Nanobody design against ApaG from Robiginitomaculaceae

The starting design is a 123-residue nanobody (VHH) that has no reliable modelled position on its target, the protein ApaG from Robiginitomaculaceae. The target sequence may cover just one domain of the protein.

Target sequence: MDKSENHGKSETKDGSAVPPIMPPMFEQRTGDVVVRVEPEYLAEQSSPSDGRFIWAYTVEIDNQSADDLRVTGRYWHIADSRGQVQEVRGQGVVGEKPVVKAGEQFRYTSGAPLSAPSGMMSGTYRVEPESGDAYDVEIPVFVLDSPFEGTMFN

Starting nanobody: QVKLEESGGGSVQAGGSLRLSCAASGHGIFPLNMGWFRQVPGKEREGVARILTITSQPWYADSVRDRFTISQDNAKNTVYLQMNSLKLEDTAIYYCTLYYMDENDDGEEKLVWGQGTQVTVSS

Structure prediction before any mutation:
Amino acid sequence: MDKSENHGKSETKDGSAVPPIMPPMFEQRTGDVVVRVEPEYLAEQSSPSDGRFIWAYTVEIDNQSADDLRVTGRYWHIADSRGQVQEVRGQGVVGEKPVVKAGEQFRYTSGAPLSAPSGMMSGTYRVEPESGDAYDVEIPVFVLDSPFEGTMFN
Amino acid sequence: QVKLEESGGGSVQAGGSLRLSCAASGHGIFPLNMGWFRQVPGKEREGVARILTITSQPWYADSVRDRFTISQDNAKNTVYLQMNSLKLEDTAIYYCTLYYMDENDDGEEKLVWGQGTQVTVSS
């Protein structure tokens, strides 16, 4: 049941007779665009005793509209379990401004380093259609959980 | 201060191979992707290959797919570009890039360019 991600494909793994219910994927619709996010805590890259907690999050931008959309900007609101808030604004995603063709999807993975064992992220993407004005699409609110939630380290 | 140390360029005959490397150093950086752009004089820079440092997921420009391989050593914040079956049109200045989250600057995302490495392919 182990699966690895290939270019343009997604897979998951568990070796037991688990119910066929998929873990919830966070998603949010804005008009004809759906943004989906799947976070994953990275235990091997984290150091809880040093207060360093790392997640990967994979975003899918599903363009169900009739226009090709260029992703030109992003905004992130990040709150952690210690009450710290960050806001990040940037151009594009992961150093690019991809074009998501009408009826197609774009997927990328990025990281979220926190100094707390859990948090929340939300935000928007700015998209520019080939015709018409740029607009924002909502990123779902999603949770960054770890096995160390509520743990205090000295 | 973030620095990129590039190496591995030079001259090679068509059909030959070269391996570029780029090591990132600096305090408080969280790398998001690393890779190379290249520039032929008189033309705009174009992306060649990139790797998402978190997952090791590579990306390649169509013109180099199947000939170039990007890889990383996460312990050393170093990426490598293996360039096989080199063609005359691969002659360019290759710039290492690091896109990172600056943990000293409230997680602001920044892009750093290397000084560039000449690759020359001759017949």

All structures and binding effects here are computed, not measured. Residues are numbered sequentially along each chain, not by an antibody scheme. Each round makes replacements in the current lead, the best design so far, and is judged against it.

Round 1. F30Y+I54Y underperforms the starting design in silico. It adds a hydroxyl at CDR1 position 30 and a large aromatic ring at CDR2 position 54. Neither design settles on the target, so no contacts explain the loss.

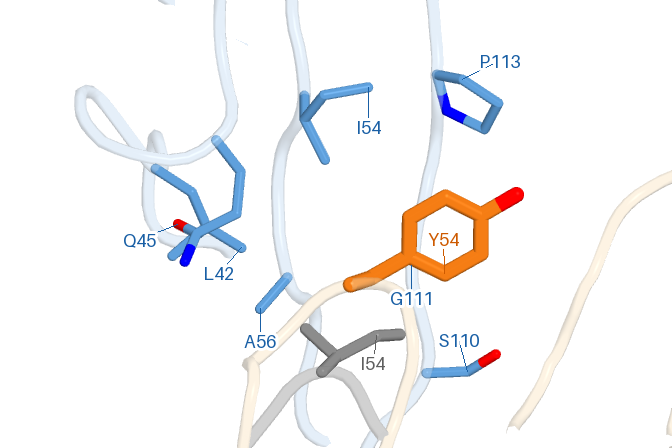
I54Y near target Leu42, Gln45 and Ala56, with the old side chain in gray, the new one in orange and target residues in blue. Only one of the repeated predictions is pictured each time, with dashes for its possible hydrogen bonds; some don't hold up in repeat predictions, and the text doesn't count them.

Round 2. I54L+D106L is predicted to be harmless, with no real gain. The first replacement moves the branch point of a CDR2 side chain, and the second makes an acidic CDR3 position hydrophobic. The placement stays uncertain, and the starting design remains the current lead.

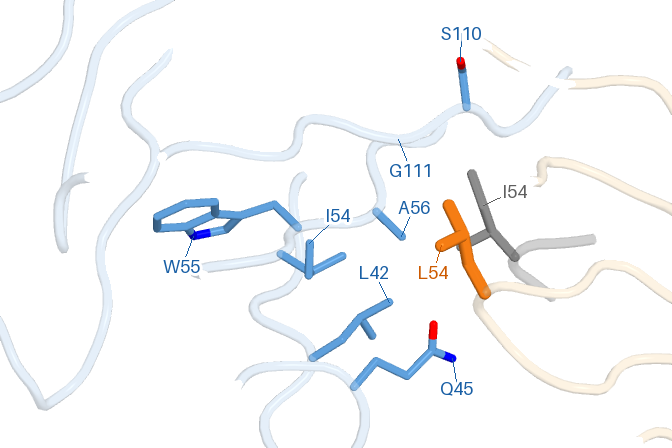
I54L with target Leu42, Gln45, Ile54 and Ala56.

Round 3. With F30M+P58F+Y99G+E103D, predicted binding is weaker. The set removes aromatic rings from CDR1 and CDR3, adds one to CDR2 and shortens a CDR3 acid. There is still no dependable model of the complex to show which matters.

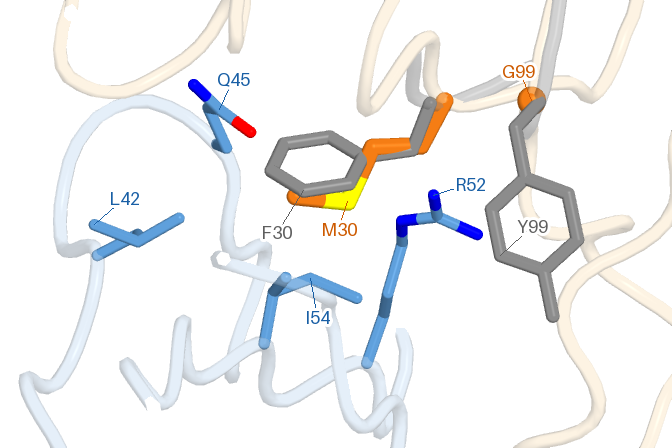
F30M and Y99G near target Leu42, Gln45, Arg52 and Ile54, with the old binder laid onto the new pose.

Round 4. I54L+D106G gives a predicted gain and becomes the current lead. The nanobody now has a defined position. Its Leu54 packs against target Leu42 and Ala56, a good match for an aliphatic side chain, and makes a backbone hydrogen bond to Gln45 in a target helix. Binder Gly106 only brushes target Gln86 and Val88. Round 2 differs only in having leucine at 106, so glycine is the better partner for I54L, perhaps because it gives CDR3 room or flexibility.

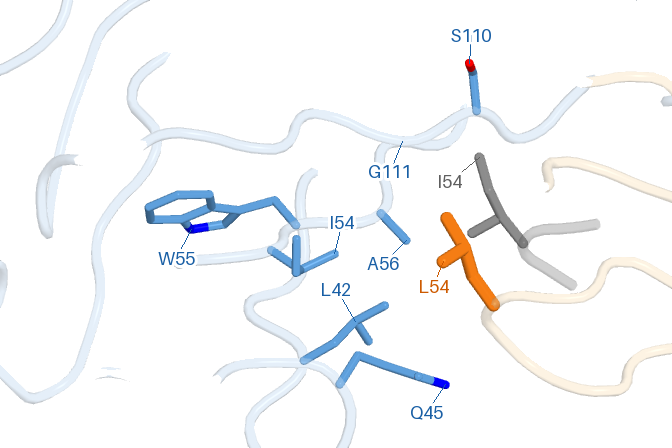
I54L among target Leu42, Gln45, Ala56 and Ser110.

Round 5. L32F+E103G is predicted to be harmful. In the current lead, CDR1 Leu32 rests on target Ser110 and CDR3 Glu103 forms a salt bridge with target Arg52. The variant has no reliable placement. Crowding by the ring and removal of the charge are both plausible causes.

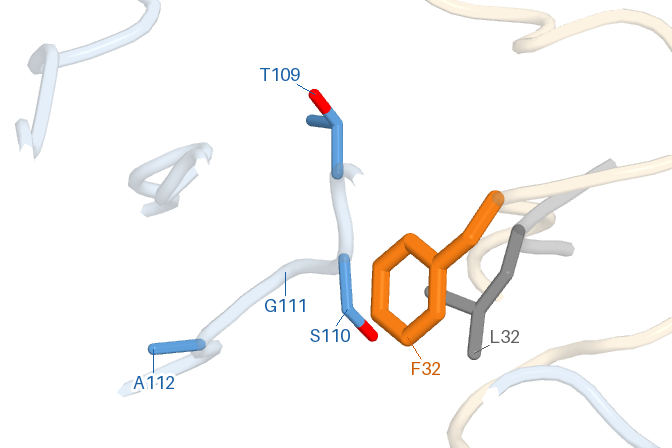
L32F beside target Thr109, Ser110, Gly111 and Ala112.

Round 6. L52H+L54S brings a large predicted loss. Binder Leu52 only grazes target Thr109, but Leu54 supplies the packing against target Leu42 and Ala56. With both CDR2 positions polar, the defined binding mode disappears. Serine probably leaves that hydrophobic patch uncovered, though the histidine may also contribute.

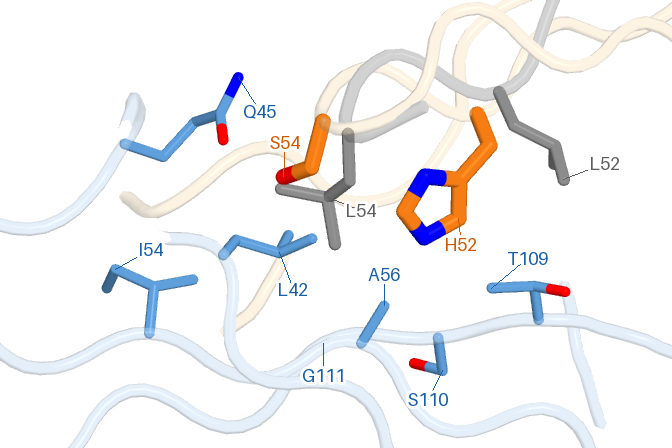
L52H and L54S with target Leu42, Gln45, Ala56 and Thr109.

Round 7. Predicted affinity decreases sharply with L54W+Q57K. Binder Gln57 has no consistent target contact to lose, whereas Leu54 fits against target Leu42 and Ala56. The variant cannot be placed with confidence. Tryptophan may be too large for the patch, although the added CDR2 charge is not tested separately.

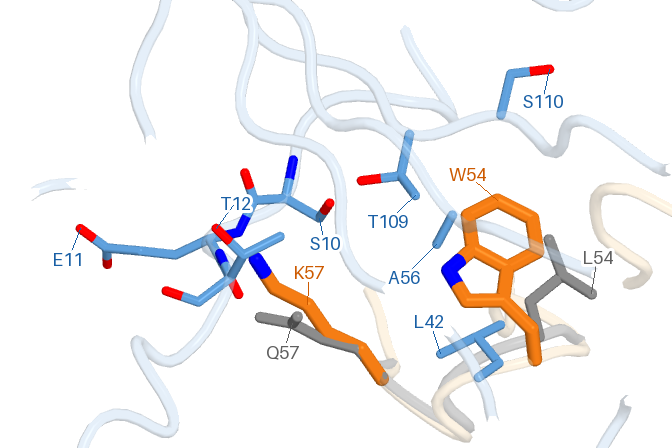
L54W and Q57K near target Leu42, Ala56 and Thr109, with the variant laid onto the earlier design's pose.

Round 8. R50D+T53D+Y99F+E103R underperforms heavily in silico. In the current lead, CDR2 Arg50 and Thr53 make little or no target contact, while CDR3 Tyr99 packs on the target loop at Val94 and Gly95 and hydrogen-bonds to the Gly95 backbone. The variant removes that tyrosine's hydroxyl and reverses the charge that paired with target Arg52. Either change, or the new CDR2 acids, could explain why it no longer settles.

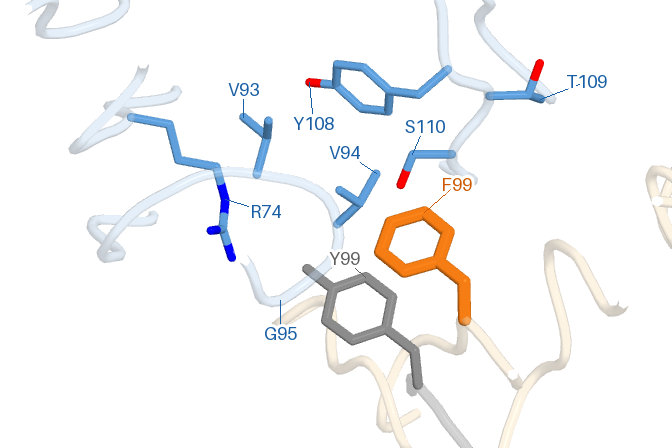
Y99F with target Arg74, Val94, Gly95 and Ser110.

Round 9. For M101L+E108K, predicted binding is much weaker. Binder Met101 lies against target Pro113, Glu108 has no lasting contact, and the variant loses its defined position. Branched leucine may fit the proline less well than flexible methionine, but the CDR3 charge reversal clouds that reading.

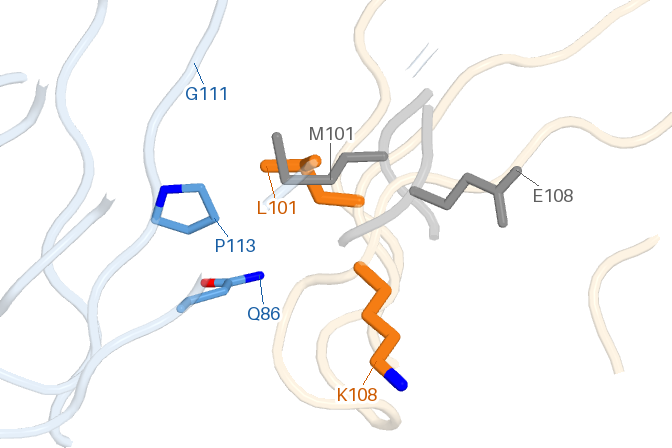
M101L and E108K near target Gln86, Gly111 and Pro113.

Round 10. L32F+Y99F is predicted to be very harmful. It alters the side chain on target Ser110, removes the hydroxyl from the residue bonded to target Gly95, and leaves no trustworthy placement. Each replacement has appeared in an earlier losing set, but neither is tested alone.

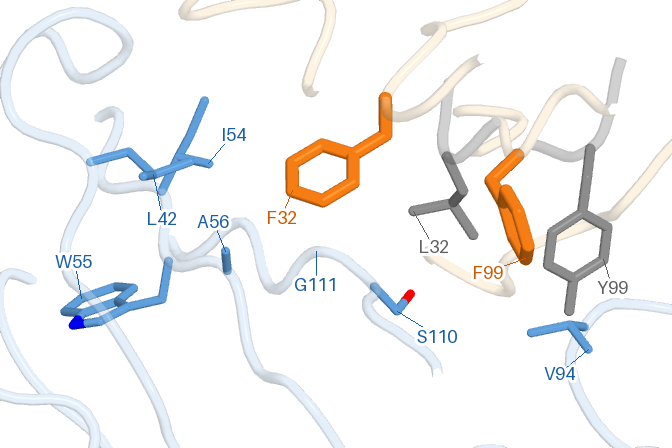
L32F and Y99F with target Leu42, Ala56, Val94 and Ser110.

Round 11. T55K+G107L outperforms the current lead in silico and takes its place. CDR2 Thr55 had no stable contact, while Lys55 forms a salt bridge with target Glu40 and packs on Ala56. In CDR3, Gly107 only skimmed target Gln86 and Val88, while Leu107 packs on Pro113. The nanobody shifts, and its Met101 gains contact with target Gly111. A complementary charge and added hydrophobic surface could both help.

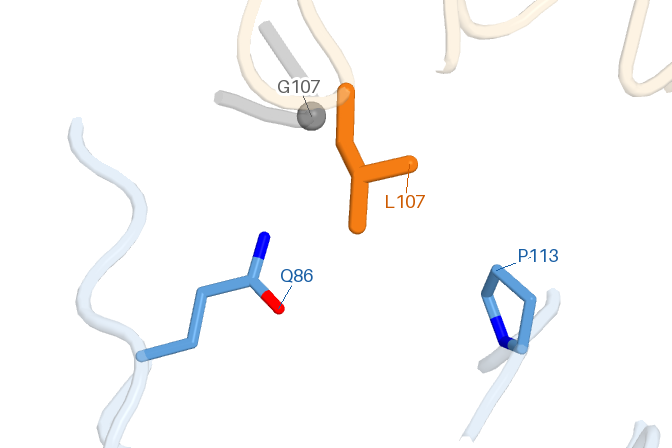
G107L beside target Gln86 and Pro113.

Round 12. E103L+G106Y produces a large predicted loss. Binder Leu103 keeps only a backbone hydrogen bond to target Arg52 in place of the salt bridge, and Tyr106 hardly reaches target Gln86. The binder moves, so that its Arg50 pairs with target Glu96 and its Leu54 lies on Thr109. However, Leu54 leaves target Leu42 and Gln45, and binder Phe30 leaves Pro113. The new contacts apparently do not make up for those lost.

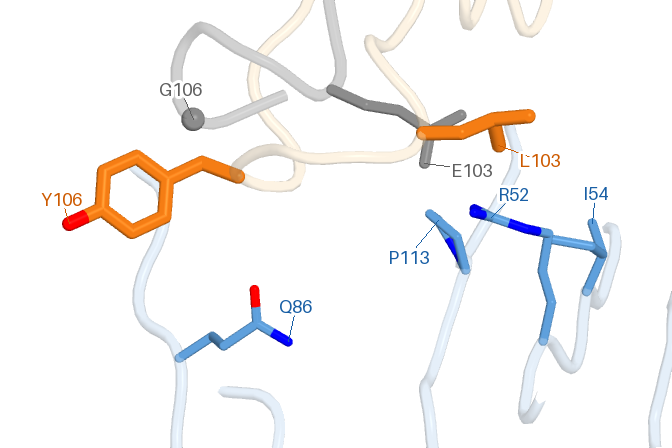
E103L and G106Y with target Arg52, Ile54, Gln86 and Pro113.

Round 13. Predicted affinity decreases with Y99W+L107F. Binder Trp99 still touches target Val94 but loses the packing and hydrogen bond that tyrosine made with Gly95. Binder Phe107 keeps target Pro113 and adds Gln86. More aromatic bulk in CDR3 evidently does not ensure a better fit.

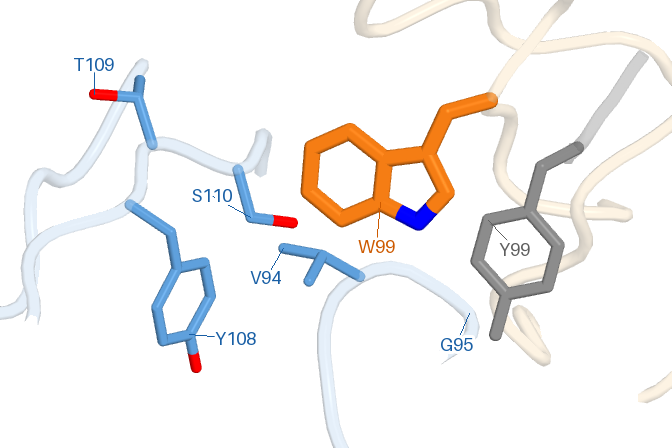
Y99W with target Val94, Gly95, Thr109 and Ser110.

Round 14. L52F+Q57E gives a large predicted gain and is carried forward. Binder Leu52 packed only on target Thr109, whereas Phe52 spreads over Ala56, Thr109, Ser110 and Gly111. These small strand residues offer a surface that suits a flat ring. Binder Glu57 makes only marginal contact with Thr109, so the ring is the likelier cause, though it is not isolated.

The binder also shifts. Its Leu32 meets target Gly111, its Asn33 hydrogen-bonds to the Thr109 backbone, and its framework Phe37 reaches Glu96. In exchange, binder Phe30 leaves Gly111, Leu54 leaves Ala56, and Tyr99 gives up its bond to Gly95.

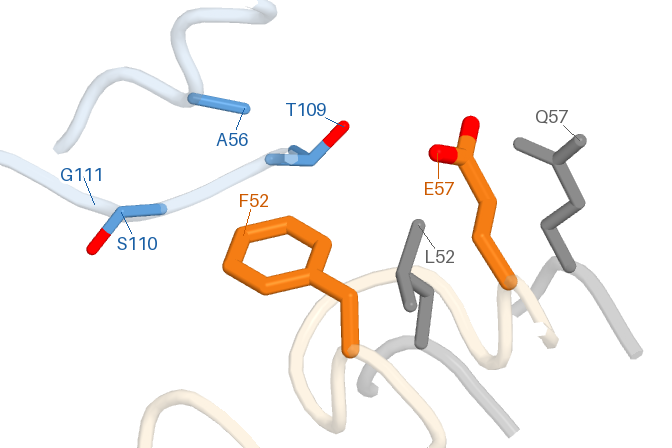
L52F and Q57E with target Ala56, Thr109, Ser110 and Gly111.

Round 15. L54F+E57I+Y99F+L107I underperforms in silico. Binder Phe54 still packs on target Leu42 and Gln45 but lacks the backbone hydrogen bond, and Phe99 loses the bond that tyrosine now makes to target Arg74. Binder Ile57 stays peripheral, while Ile107 keeps leucine's contacts with target Ile78, Gln86 and Pro113 and adds Val88. Elsewhere, binder Lys55 gains packing on Glu40, but Leu32 and Phe52 come off target Gly111, and Leu111 comes off Gly95. The loss may be spread over several sites.

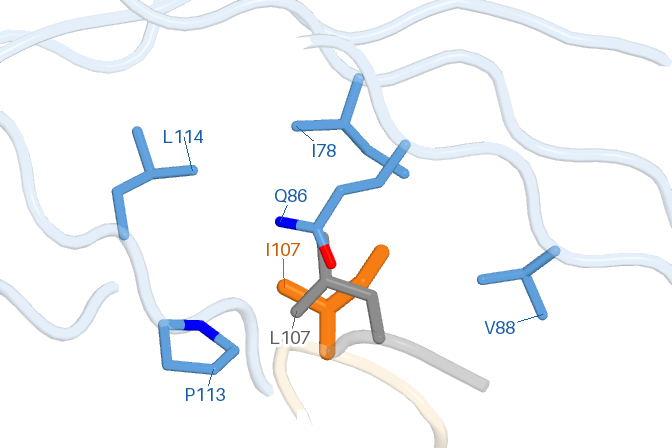
L107I among target Ile78, Gln86, Val88 and Pro113.

Round 16. With N33T+E108K, predicted binding is weaker. The shorter Thr33 in CDR1 loses asparagine's hydrogen bond to the target Thr109 backbone, and binder position 108 has no persistent contact with either charge. Binder Arg50 also loses its packing on target Val94, and Leu107 loses Ile78 and its backbone bond to Gln86, suggesting a wider loosening.

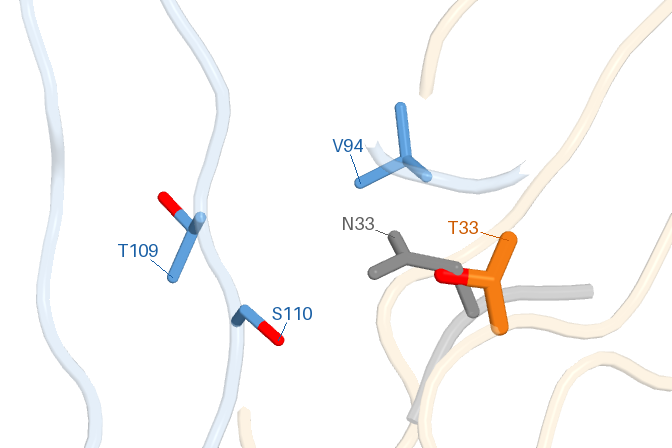
N33T near target Val94, Thr109 and Ser110.

Round 17. P31I+N33T+Y99I+E108K is predicted to be helpful and becomes the current lead. Binder Ile31, like the proline before it, makes no regular target contact. Binder Thr33 and Lys108 only graze target Thr109 and Val88, respectively, and Ile99 keeps Val94 without the bond to Arg74. Binder Leu111 loses its packing on Gly95. These contacts do not explain the gain. Comparison with round 16 shows that adding P31I+Y99I more than offsets the other pair, possibly through loop shape, and that position 99 can do without a hydroxyl here.

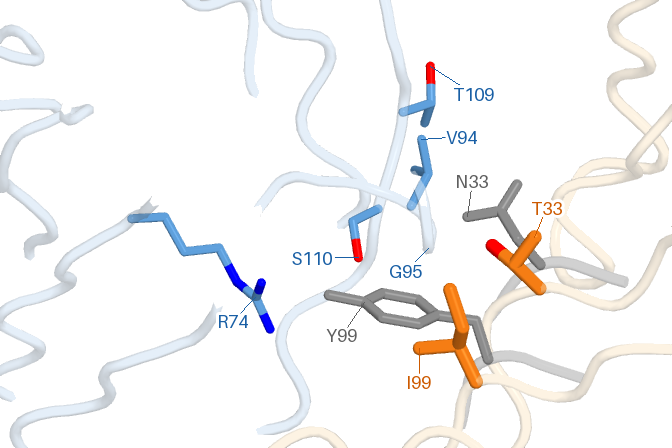
Y99I and N33T with target Arg74, Val94, Gly95 and Thr109.

Round 18. Predicted affinity falls steeply with F52L+L107H+K108E+L111W. Binder Leu52 retreats to target Thr109 alone. Binder His107 hydrogen-bonds to target Gln86 and the Pro113 backbone and packs on Val88 and Pro113, but loses Ile78. Binder Glu108 and Trp111 contribute little or no contact. As the nanobody shifts, its CDR1 contacts rearrange, its Glu109 bonds to the target Val94 backbone, and its Phe37 leaves Gly95 and Glu96. The result is consistent with round 14 in favoring a ring at 52, though the other replacements may share the cost.

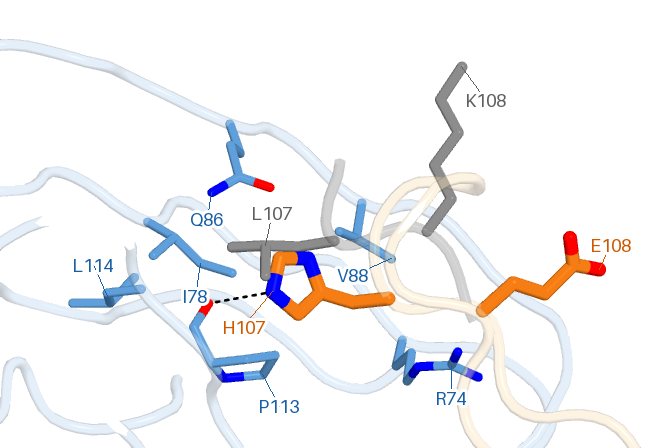
L107H and K108E with target Arg74, Ile78, Gln86, Val88 and Pro113.

The best design is that of round 17, which carries P31I+N33T+L52F+I54L+T55K+Q57E+Y99I+D106G+G107L+E108K. It has a confidently modelled interface, and its predicted binding is far stronger than that of the start.

Final nanobody: QVKLEESGGGSVQAGGSLRLSCAASGHGIFILTMGWFRQVPGKEREGVARIFTLKSEPWYADSVRDRFTISQDNAKNTVYLQMNSLKLEDTAIYYCTLIYMDENDGLKEKLVWGQGTQVTVSS

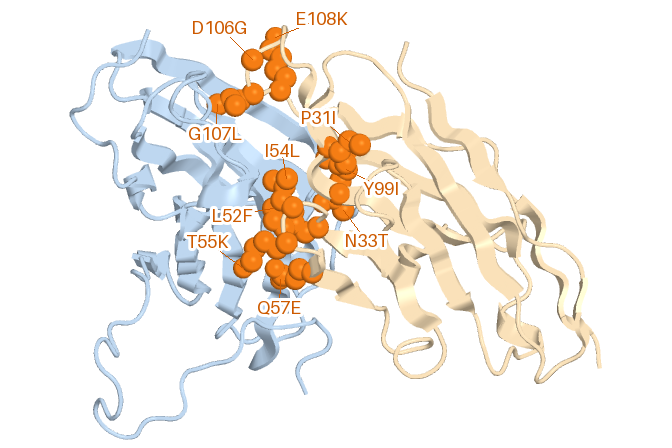
The final complex, with the target in pale blue, the binder in pale orange and side chains that differ from the start as orange spheres.

Against this target, the predictions favor hydrophobic cover of the strand from Thr109 to Pro113 and the surfaces beside it. In CDR2, that means a flat ring at 52 over target Ala56 and Thr109 to Gly111, and leucine at 54 against target Leu42 and Gln45. In CDR3, they favor leucine at 107 on target Ile78, Gln86 and Pro113, methionine at 101 on Pro113, and glycine at 106. Binder Phe30 and Leu32 add packing on target Pro113 and Gly111, while binder Ile99 and Phe37 cover the target loop from Val94 to Glu96.

Complementary polar groups complete the modelled interface. Binder Lys55 pairs with target Glu40, binder Arg50 with target Glu96, and binder Glu109 with target Arg74 and Ser110. Binder Glu57 hydrogen-bonds to target Thr109.

The predictions disfavor sets that put serine or an aromatic residue at binder position 54, a larger ring or phenylalanine at 99, or phenylalanine at 32. They also disfavor sets that replace Glu103, shrink Phe52, or put a ring at 106 or 107. Because every replacement is tested in combination, these preferences are inferences, and a replacement that loses in one background can still appear in a better design.